# Reading a minibinder's interface with a YdhG-like protein

The target is a YdhG-like domain-containing protein from Alphaproteobacteria, possibly a single domain of it. Its site consists mostly of loops, supported by strands.

Target sequence: MRPFDDPNVASAYEAFAADTRSGALDLRDLVFATAQELQPAVSVTEALRWGQPAYLSPKGTTIRLGGHTSARFALFVHCQTRLIGEFTSAFPGADRIDGNRAILFDEVGQIDPVRHGWLIARALTYHR

Starting minibinder, 90 residues: SLSELKEMAEKTIEALKALNPEAKKKADAIVKEYPGAWEDPKLLQEFMQKLVKVIQGASGSAIIDGRLITPEILESALDYVIDMFEEIYQ

This is the structural model for those sequences.
Amino acid sequence: MRPFDDPNVASAYEAFAADTRSGALDLRDLVFATAQELQPAVSVTEALRWGQPAYLSPKGTTIRLGGHTSARFALFVHCQTRLIGEFTSAFPGADRIDGNRAILFDEVGQIDPVRHGWLIARALTYHR
Amino acid sequence: SLSELKEMAEKTIEALKALNPEAKKKADAIVKEYPGAWEDPKLLQEFMQKLVKVIQGASGSAIIDGRLITPEILESALDYVIDMFEEIYQ
């Protein structure tokens, strides 16, 4: 597990319900792994945005991780991007989707590093 | 616009209060705690964060203008407003 540099983000993860925390931490690891695998590798800033763990890059759009009213955890993207639409076109029927804003998860086993890493990579490079 | 986003947020808060008495009590307390939220981006972030948490813990539903309103609908509406405010206050 990647250590936290910002104690406020660490506190936000500790405040999650356990099911949310474990899934969000696995997605967090995937965000950093994806950023390192990009060519060139992408620098990711981890911070709180609106009380949620957020992942920012110089040429990307914000990723947020946390809970959701109809899922145990979720991967959030900015709702005005094309990201969810492009994702569902590339991987039709593979995930539960909340409009243009989120991929919904009910267990950590639903995380697919290839499919969800693809989405994360596009978010991190959205404005490139 | 800022005024349209504020109006959407206020409608979302009023709908949250309609879901059940506990949601109303929590939302009323948060509104009272943050009287200057719309004029201070730091206060606005704290205000919105607390409202999101209330929605995520809420149960029930309401009929408003002939439409079924649920916590899931309110979460989506408030998150949209947050995304738009983030663009304005970058």
């Amino acid at each position: 597990m990647r250590p936290f540099d910002d104690p406020n983000v660490a506190s936000a993860y500790e405040a999650f319900a356990a099911d949310t925390r474990s899934g969000a931490l696995d997605l967090r690891d995937l965000v950093f792994a994806t950023a390192q695998e990009l060519q060139p590798a992408v620098s990711v800033t981890e911070a709180l945005r609106w009380g949620q763990p957020a992942y920012l890059s110089p040429k990307g759009t914000t990723i947020r991780l946390g809970g959701h009213t109809s899922a145990r955890f979720a991967l959030f993207v900015h709702c005005q991007t094309r990201l969810i639409g492009e994702f569902t076109s590339a991987f039709p029927g593979a995930d539960r989707i909340d409009g243009n804003r989120a991929i919904l998860f009910d267990e950590v086993g639903q995380i697919d590093p290839v499919r969800h890493g693809w989405l994360i990579a596009r978010a991190l490079t959205y404005h490139r | 616009s800022l005024s349209e986003l504020k109006e959407m947020a206020e409608k979302t808060i009023e709908a949250l209060k309609a879901l059940n008495p506990e949601a109303k009590k929590k939302a009323d307390a948060i509104v009272k705690e943050y009287p200057g939220a719309w004029e201070d981006p730091k206060l606005l972030q704290e205000f919105m964060q607390k409202l999101v948490k209330v929605i995520q813990g809420a149960s029930g539903s309401a009929i408003i203008d002939g439409r079924l309103i649920t916590p899931e609908i309110l979460e989506s509406a408030l998150d949209y407003v947050i995304d738009m405010f983030e663009e304005i206050y970058q």

Every structure and binding outcome here is a computational prediction, and none comes from an experiment.

Helices 3 and 4 of the binder gather around the target's Trp50. Helix 4 also meets the target's Gly67 to Ser70 loop, its His78 to Gln80 loop, and its Arg64 and Arg101. Each mutant is built on the best design so far, called the reference, and compared with it.

## Trp50 and the Thr69 loop

How does Q56M/F85D alter the interaction? The predicted interaction is diminished. In the reference, binder Gln56 hydrogen-bonds to the backbone of target Gly67 and rests against Thr69, while binder Phe85 lies against target Trp50. The mutant cannot be placed reliably. A charge beside the indole ring may be costly, but so may the loss of the glutamine's amide.

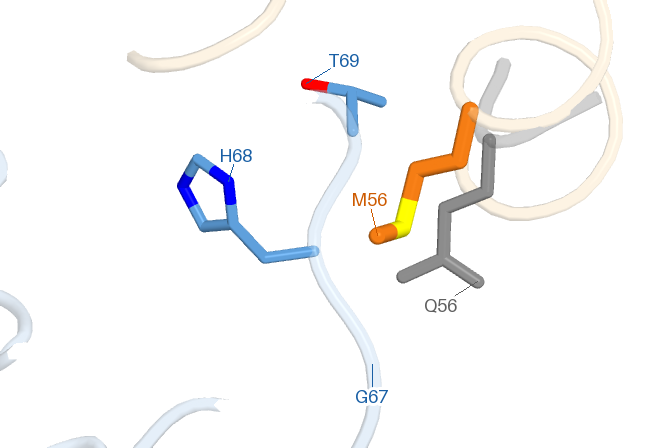
Q56M is laid onto the earlier pose near target Gly67, His68 and Thr69, with the old side chain gray, the new one orange and target residues blue. Dashes in these pictures mark polar contacts in a single prediction; some don't hold up in repeat predictions, and the text doesn't count them.

Does Y80F/I82V raise binding? It doesn't; it lowers predicted binding. Binder Tyr80 normally touches target Cys79, and binder Ile82 touches target Trp50. The edits remove only a hydroxyl and a methyl group, yet the binding geometry becomes uncertain, and either loss could be responsible.

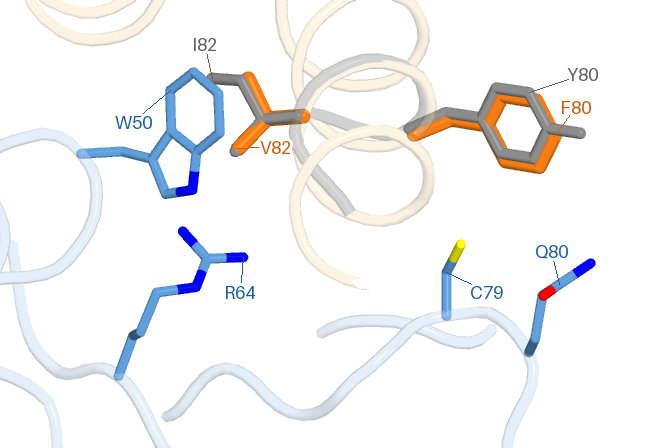
Y80F/I82V is shown with target Trp50, Arg64, Cys79 and Gln80.

Is the E72H mutant a poorer binder than the reference? No, it is predicted to be a better one, and it becomes the reference. Binder Glu72 hydrogen-bonds to target Ser70, whereas histidine only brushes that loop and target Asp98. With no firm new contact, the benefit may come from removing a negative charge near the aspartate.

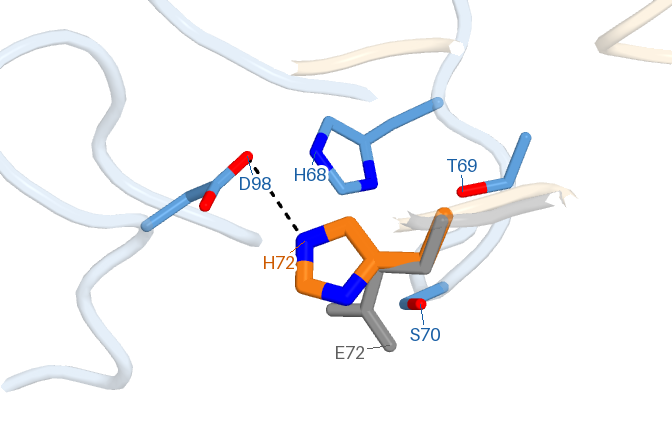
E72H is shown with target His68, Thr69, Ser70 and Asp98.

Does Q45W/Q56L leave affinity intact? No, computed affinity drops. On helix 3, Gln45 leans on target Trp50 and Gln56 bonds to the backbone of target Gly67. The mutant has no dependable placement. Tryptophan might crowd Trp50, and leucine's side chain cannot hydrogen-bond, but the two effects cannot be separated.

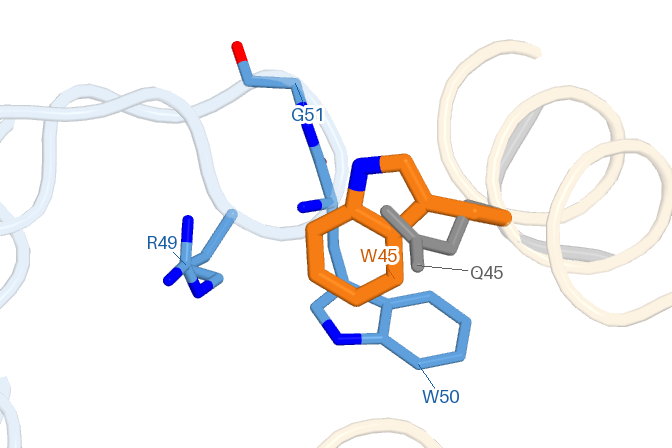
Q45W is laid onto the earlier pose beside target Arg49, Trp50 and Gly51.

If the binder carried F85L, would binding get stronger? Yes, it is predicted to, and the edit is kept. Leucine sits against target Trp50 as phenylalanine does. Elsewhere, binder Glu86 settles against target Thr62, and binder Gln49 loses touch with Trp50. A smaller hydrophobic side chain may simply fit the indole better.

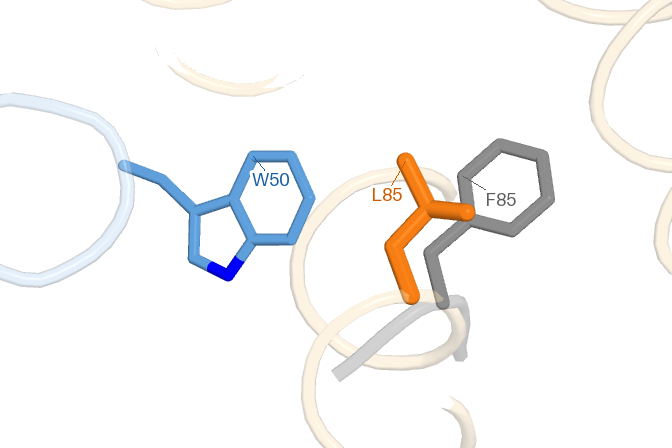
F85L is shown with target Trp50.

## Helix 4 along the His78 and Thr69 loops

What does E87S mean for target engagement? Probably no change, the prediction says, so Glu87 stays. The binder's glutamate both lies against target His78 and hydrogen-bonds to it. Serine keeps only the hydrogen bond, which suggests that the extra length and charge add little.

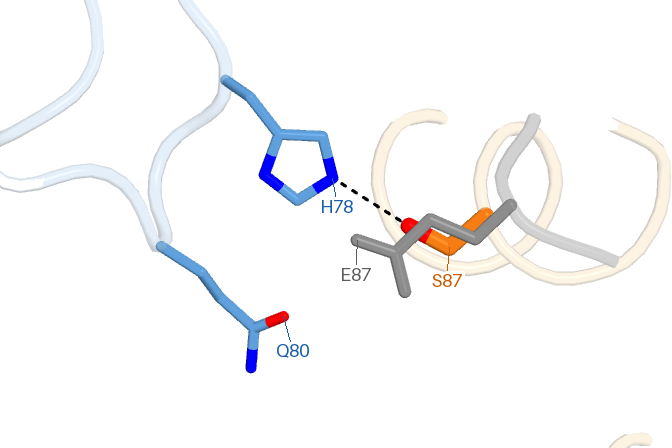
E87S is shown with target His78 and Gln80.

How does M84S change the interaction? The modelled interaction is greatly diminished. Binder Met84 rests on target Gln80, and with serine there the complex has no trustworthy arrangement. A short polar side chain probably cannot cover the surface that methionine reaches.

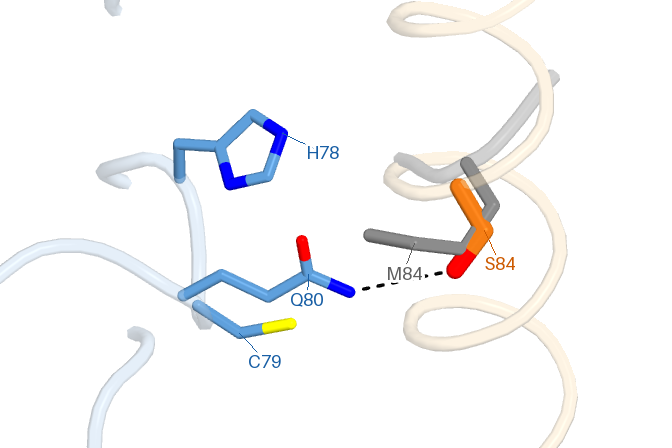
M84S is shown with target His78, Cys79 and Gln80.

Does E75S raise binding? It doesn't; predicted binding falls sharply. Binder Glu75 lies along target His68 and Thr69, hydrogen-bonds to the threonine's backbone and side chain, and forms a salt bridge with target Arg101. The mutant's position is uncertain, but serine presumably lacks the reach and charge to do all this.

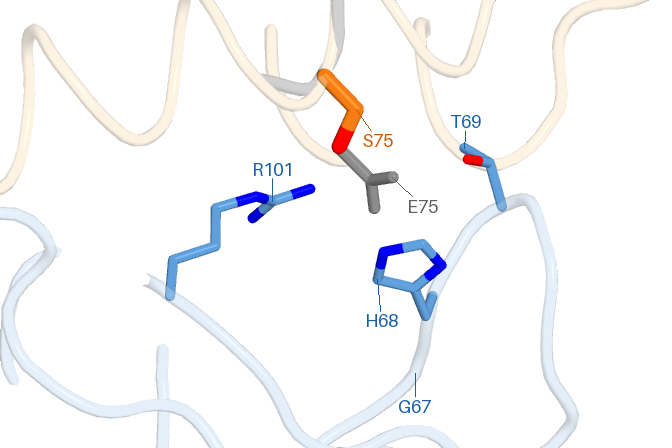
E75S is shown with target Gly67, His68, Thr69 and Arg101.

## The Arg49 to Gly51 stretch and the helix 4 contacts

Is the Q49G mutant a poorer binder than the reference? No, it is predicted to be far better, and it takes over as the reference. Binder Gln49 presses on target Gly51, while glycine only grazes Trp50 and Gly51. Binder Tyr80 also leaves target Cys79, and binder Glu75 comes near target Asp98. None of this is an obvious gain, and glycine usually destabilizes helices, so a plausible inference is that the target loop needs room.

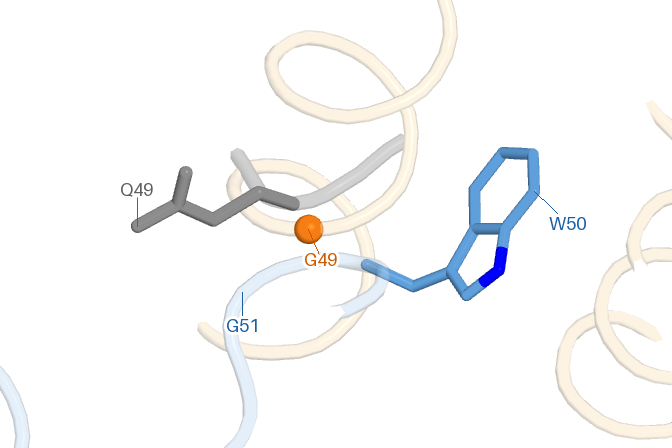
Q49G is shown with target Trp50 and Gly51.

Does affinity survive E75N intact? No, predicted affinity drops steeply. Asparagine still touches target Thr69 but loses the hydrogen bonds to it, the His68 contact and the Arg101 salt bridge. Binder Ser76 picks up a hydrogen bond to that arginine, apparently too little to make up for a shorter, neutral side chain.

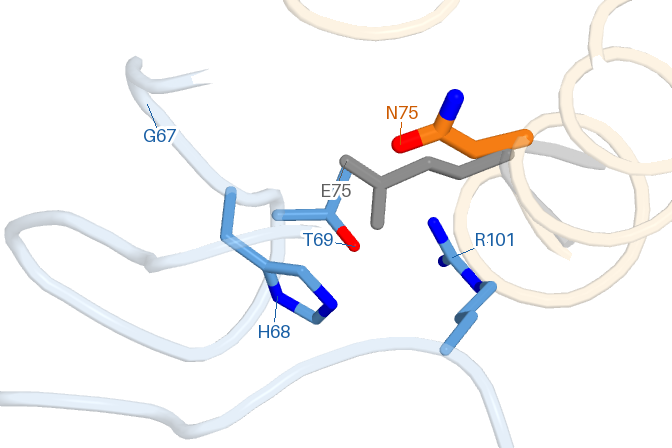
E75N is shown with target Gly67, His68, Thr69 and Arg101.

Would binding get stronger if the binder carried Q45M/G49M? No, it is expected to weaken greatly. Binder Met45 keeps the contact with target Trp50, and Met49 puts a side chain back against target Gly51. Renewed crowding would agree with Q49G, although the edit at 45 may share the blame.

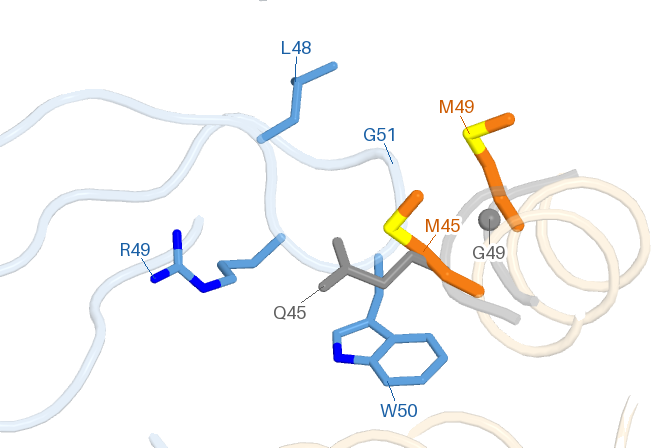
Q45M/G49M is shown with target Leu48, Arg49, Trp50 and Gly51.

What is the consequence of Q45L/Y89G for engagement? Much weaker engagement is predicted. Leucine preserves the contact with target Trp50, while glycine gives up binder Tyr89's light touch on that ring. Binder Asp79 even gains a salt bridge with target Arg64, so the contacts do not explain so large a drop.

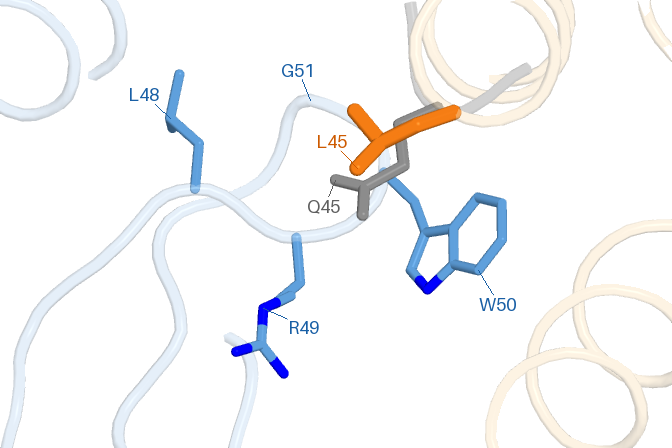
Q45L is shown with target Leu48, Arg49, Trp50 and Gly51.

How does P41E/E87D affect the interaction? The computed interaction is enhanced, and both edits carry forward. Binder Pro41 has no lasting target contact, whereas Glu41 forms a salt bridge with target Arg49. Binder Asp87 keeps the glutamate's contacts with target His78, and binder Glu86 gains a hydrogen bond to target Trp50. The new charge pair is an appealing explanation, but neither edit is tested alone.

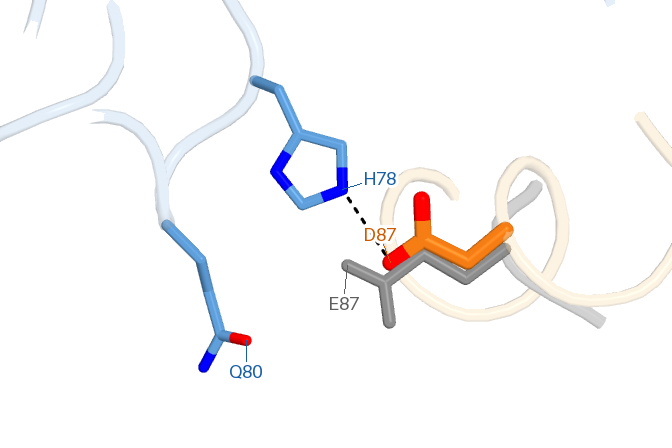
E87D is shown with target His78 and Gln80.

Does Q90R raise binding? It doesn't; predicted binding is flat, and the reference stands. The binder's last residue skims target Arg49 either way, and arginine adds only a faint contact with target Thr61. This position seems too peripheral to matter much.

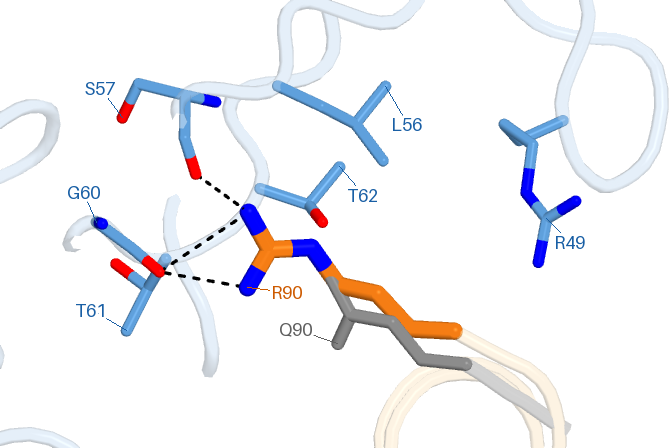
Q90R is shown with target residues including Arg49, Thr61 and Thr62.

## Between Thr69 and Asp98

Is the E75D mutant a poorer binder than the reference? Yes, it is modelled as a poorer one. Aspartate keeps the hydrogen bonds to target Thr69 and pairs with Arg101, but loses the glutamate's packing and hydrogen bond with His68. Binder His72 also lets go of target Asp98. Keeping the charge may explain why this shortening costs less than serine or asparagine.

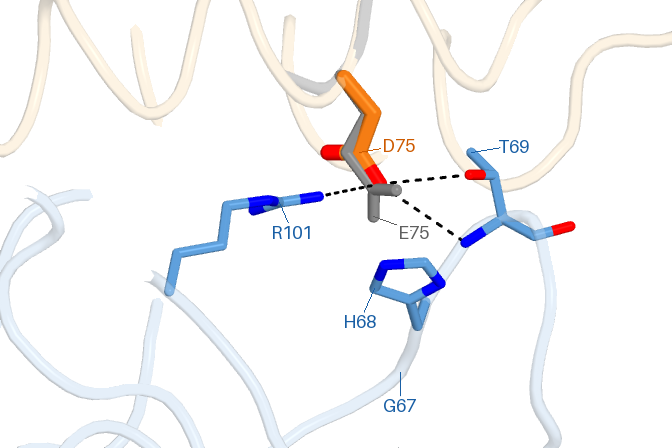
E75D is shown with target Gly67, His68, Thr69 and Arg101.

Does E75Y leave affinity intact? No, computed affinity falls a long way. Tyrosine lies against target His68, Thr69 and Phe76 but makes none of the glutamate's hydrogen bonds. Aromatic surface appears to be a poor substitute for a carboxylate that satisfies the loop's polar groups.

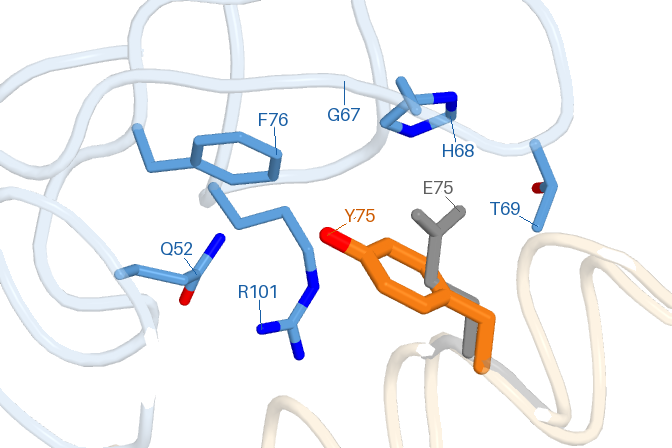
E75Y is shown with target residues including His68, Thr69, Phe76 and Arg101.

If the binder carried H72S, would binding get stronger? No, it is predicted to stay about the same, so His72 remains. In this reference, the histidine touches and hydrogen-bonds to target Asp98, while serine merely brushes target Thr69 and Ser70. The tie supports the idea that E72H helps mainly by removing glutamate.

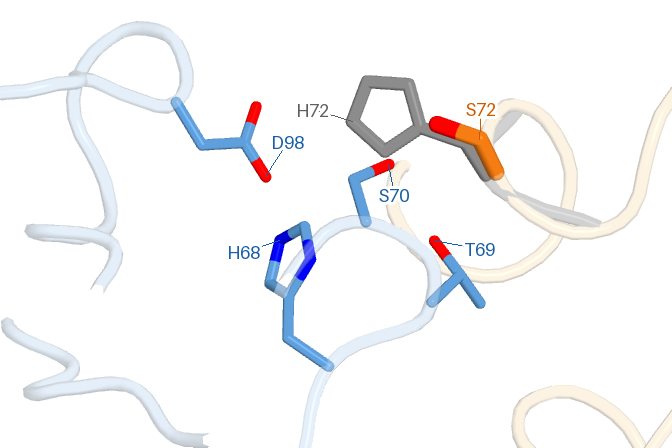
H72S is shown with target His68, Thr69, Ser70 and Asp98.

## The whole interface

The best design carries P41E/Q49G/E72H/F85L/E87D. It is predicted to bind far better than the start, with a confidently modelled interface.

Final sequence: SLSELKEMAEKTIEALKALNPEAKKKADAIVKEYPGAWEDEKLLQEFMGKLVKVIQGASGSAIIDGRLITPHILESALDYVIDMLEDIYQ

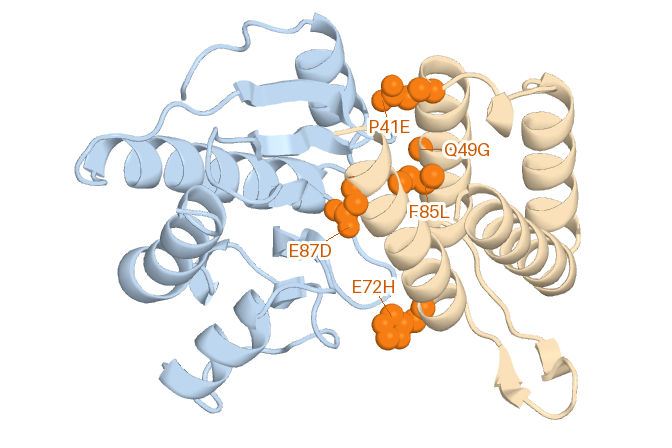
The final complex has the target in pale blue, the binder in pale orange and the side chains that differ from the start as orange spheres.

The predictions favor a largely hydrophobic cradle for target Trp50, built from binder Leu44, Gln45, Met48, Ile82, Leu85 and Tyr89. They prefer leucine to phenylalanine at binder position 85, and strongly prefer glycine at 49, opposite target Gly51. On helix 4, the clearest needs are glutamate at 75, to hydrogen-bond with the Thr69 loop, and a long side chain such as methionine at 84, against target Gln80.

Acidic binder residues complete the modelled interface: Glu41 and Glu86 pair with target Arg49, Asp79 and Asp83 pair with target Arg64, and Asp87 bonds to target His78, though their separate contributions are unknown. Binder positions 72, 87 and 90 tolerate some polar alternatives.

The predictions argue against glutamate at 72, bulk at 49, serine at 84, and shorter or neutral residues at 75. Gln45 and Gln56 are worth keeping too, with less certainty, since they are only ever replaced alongside another edit.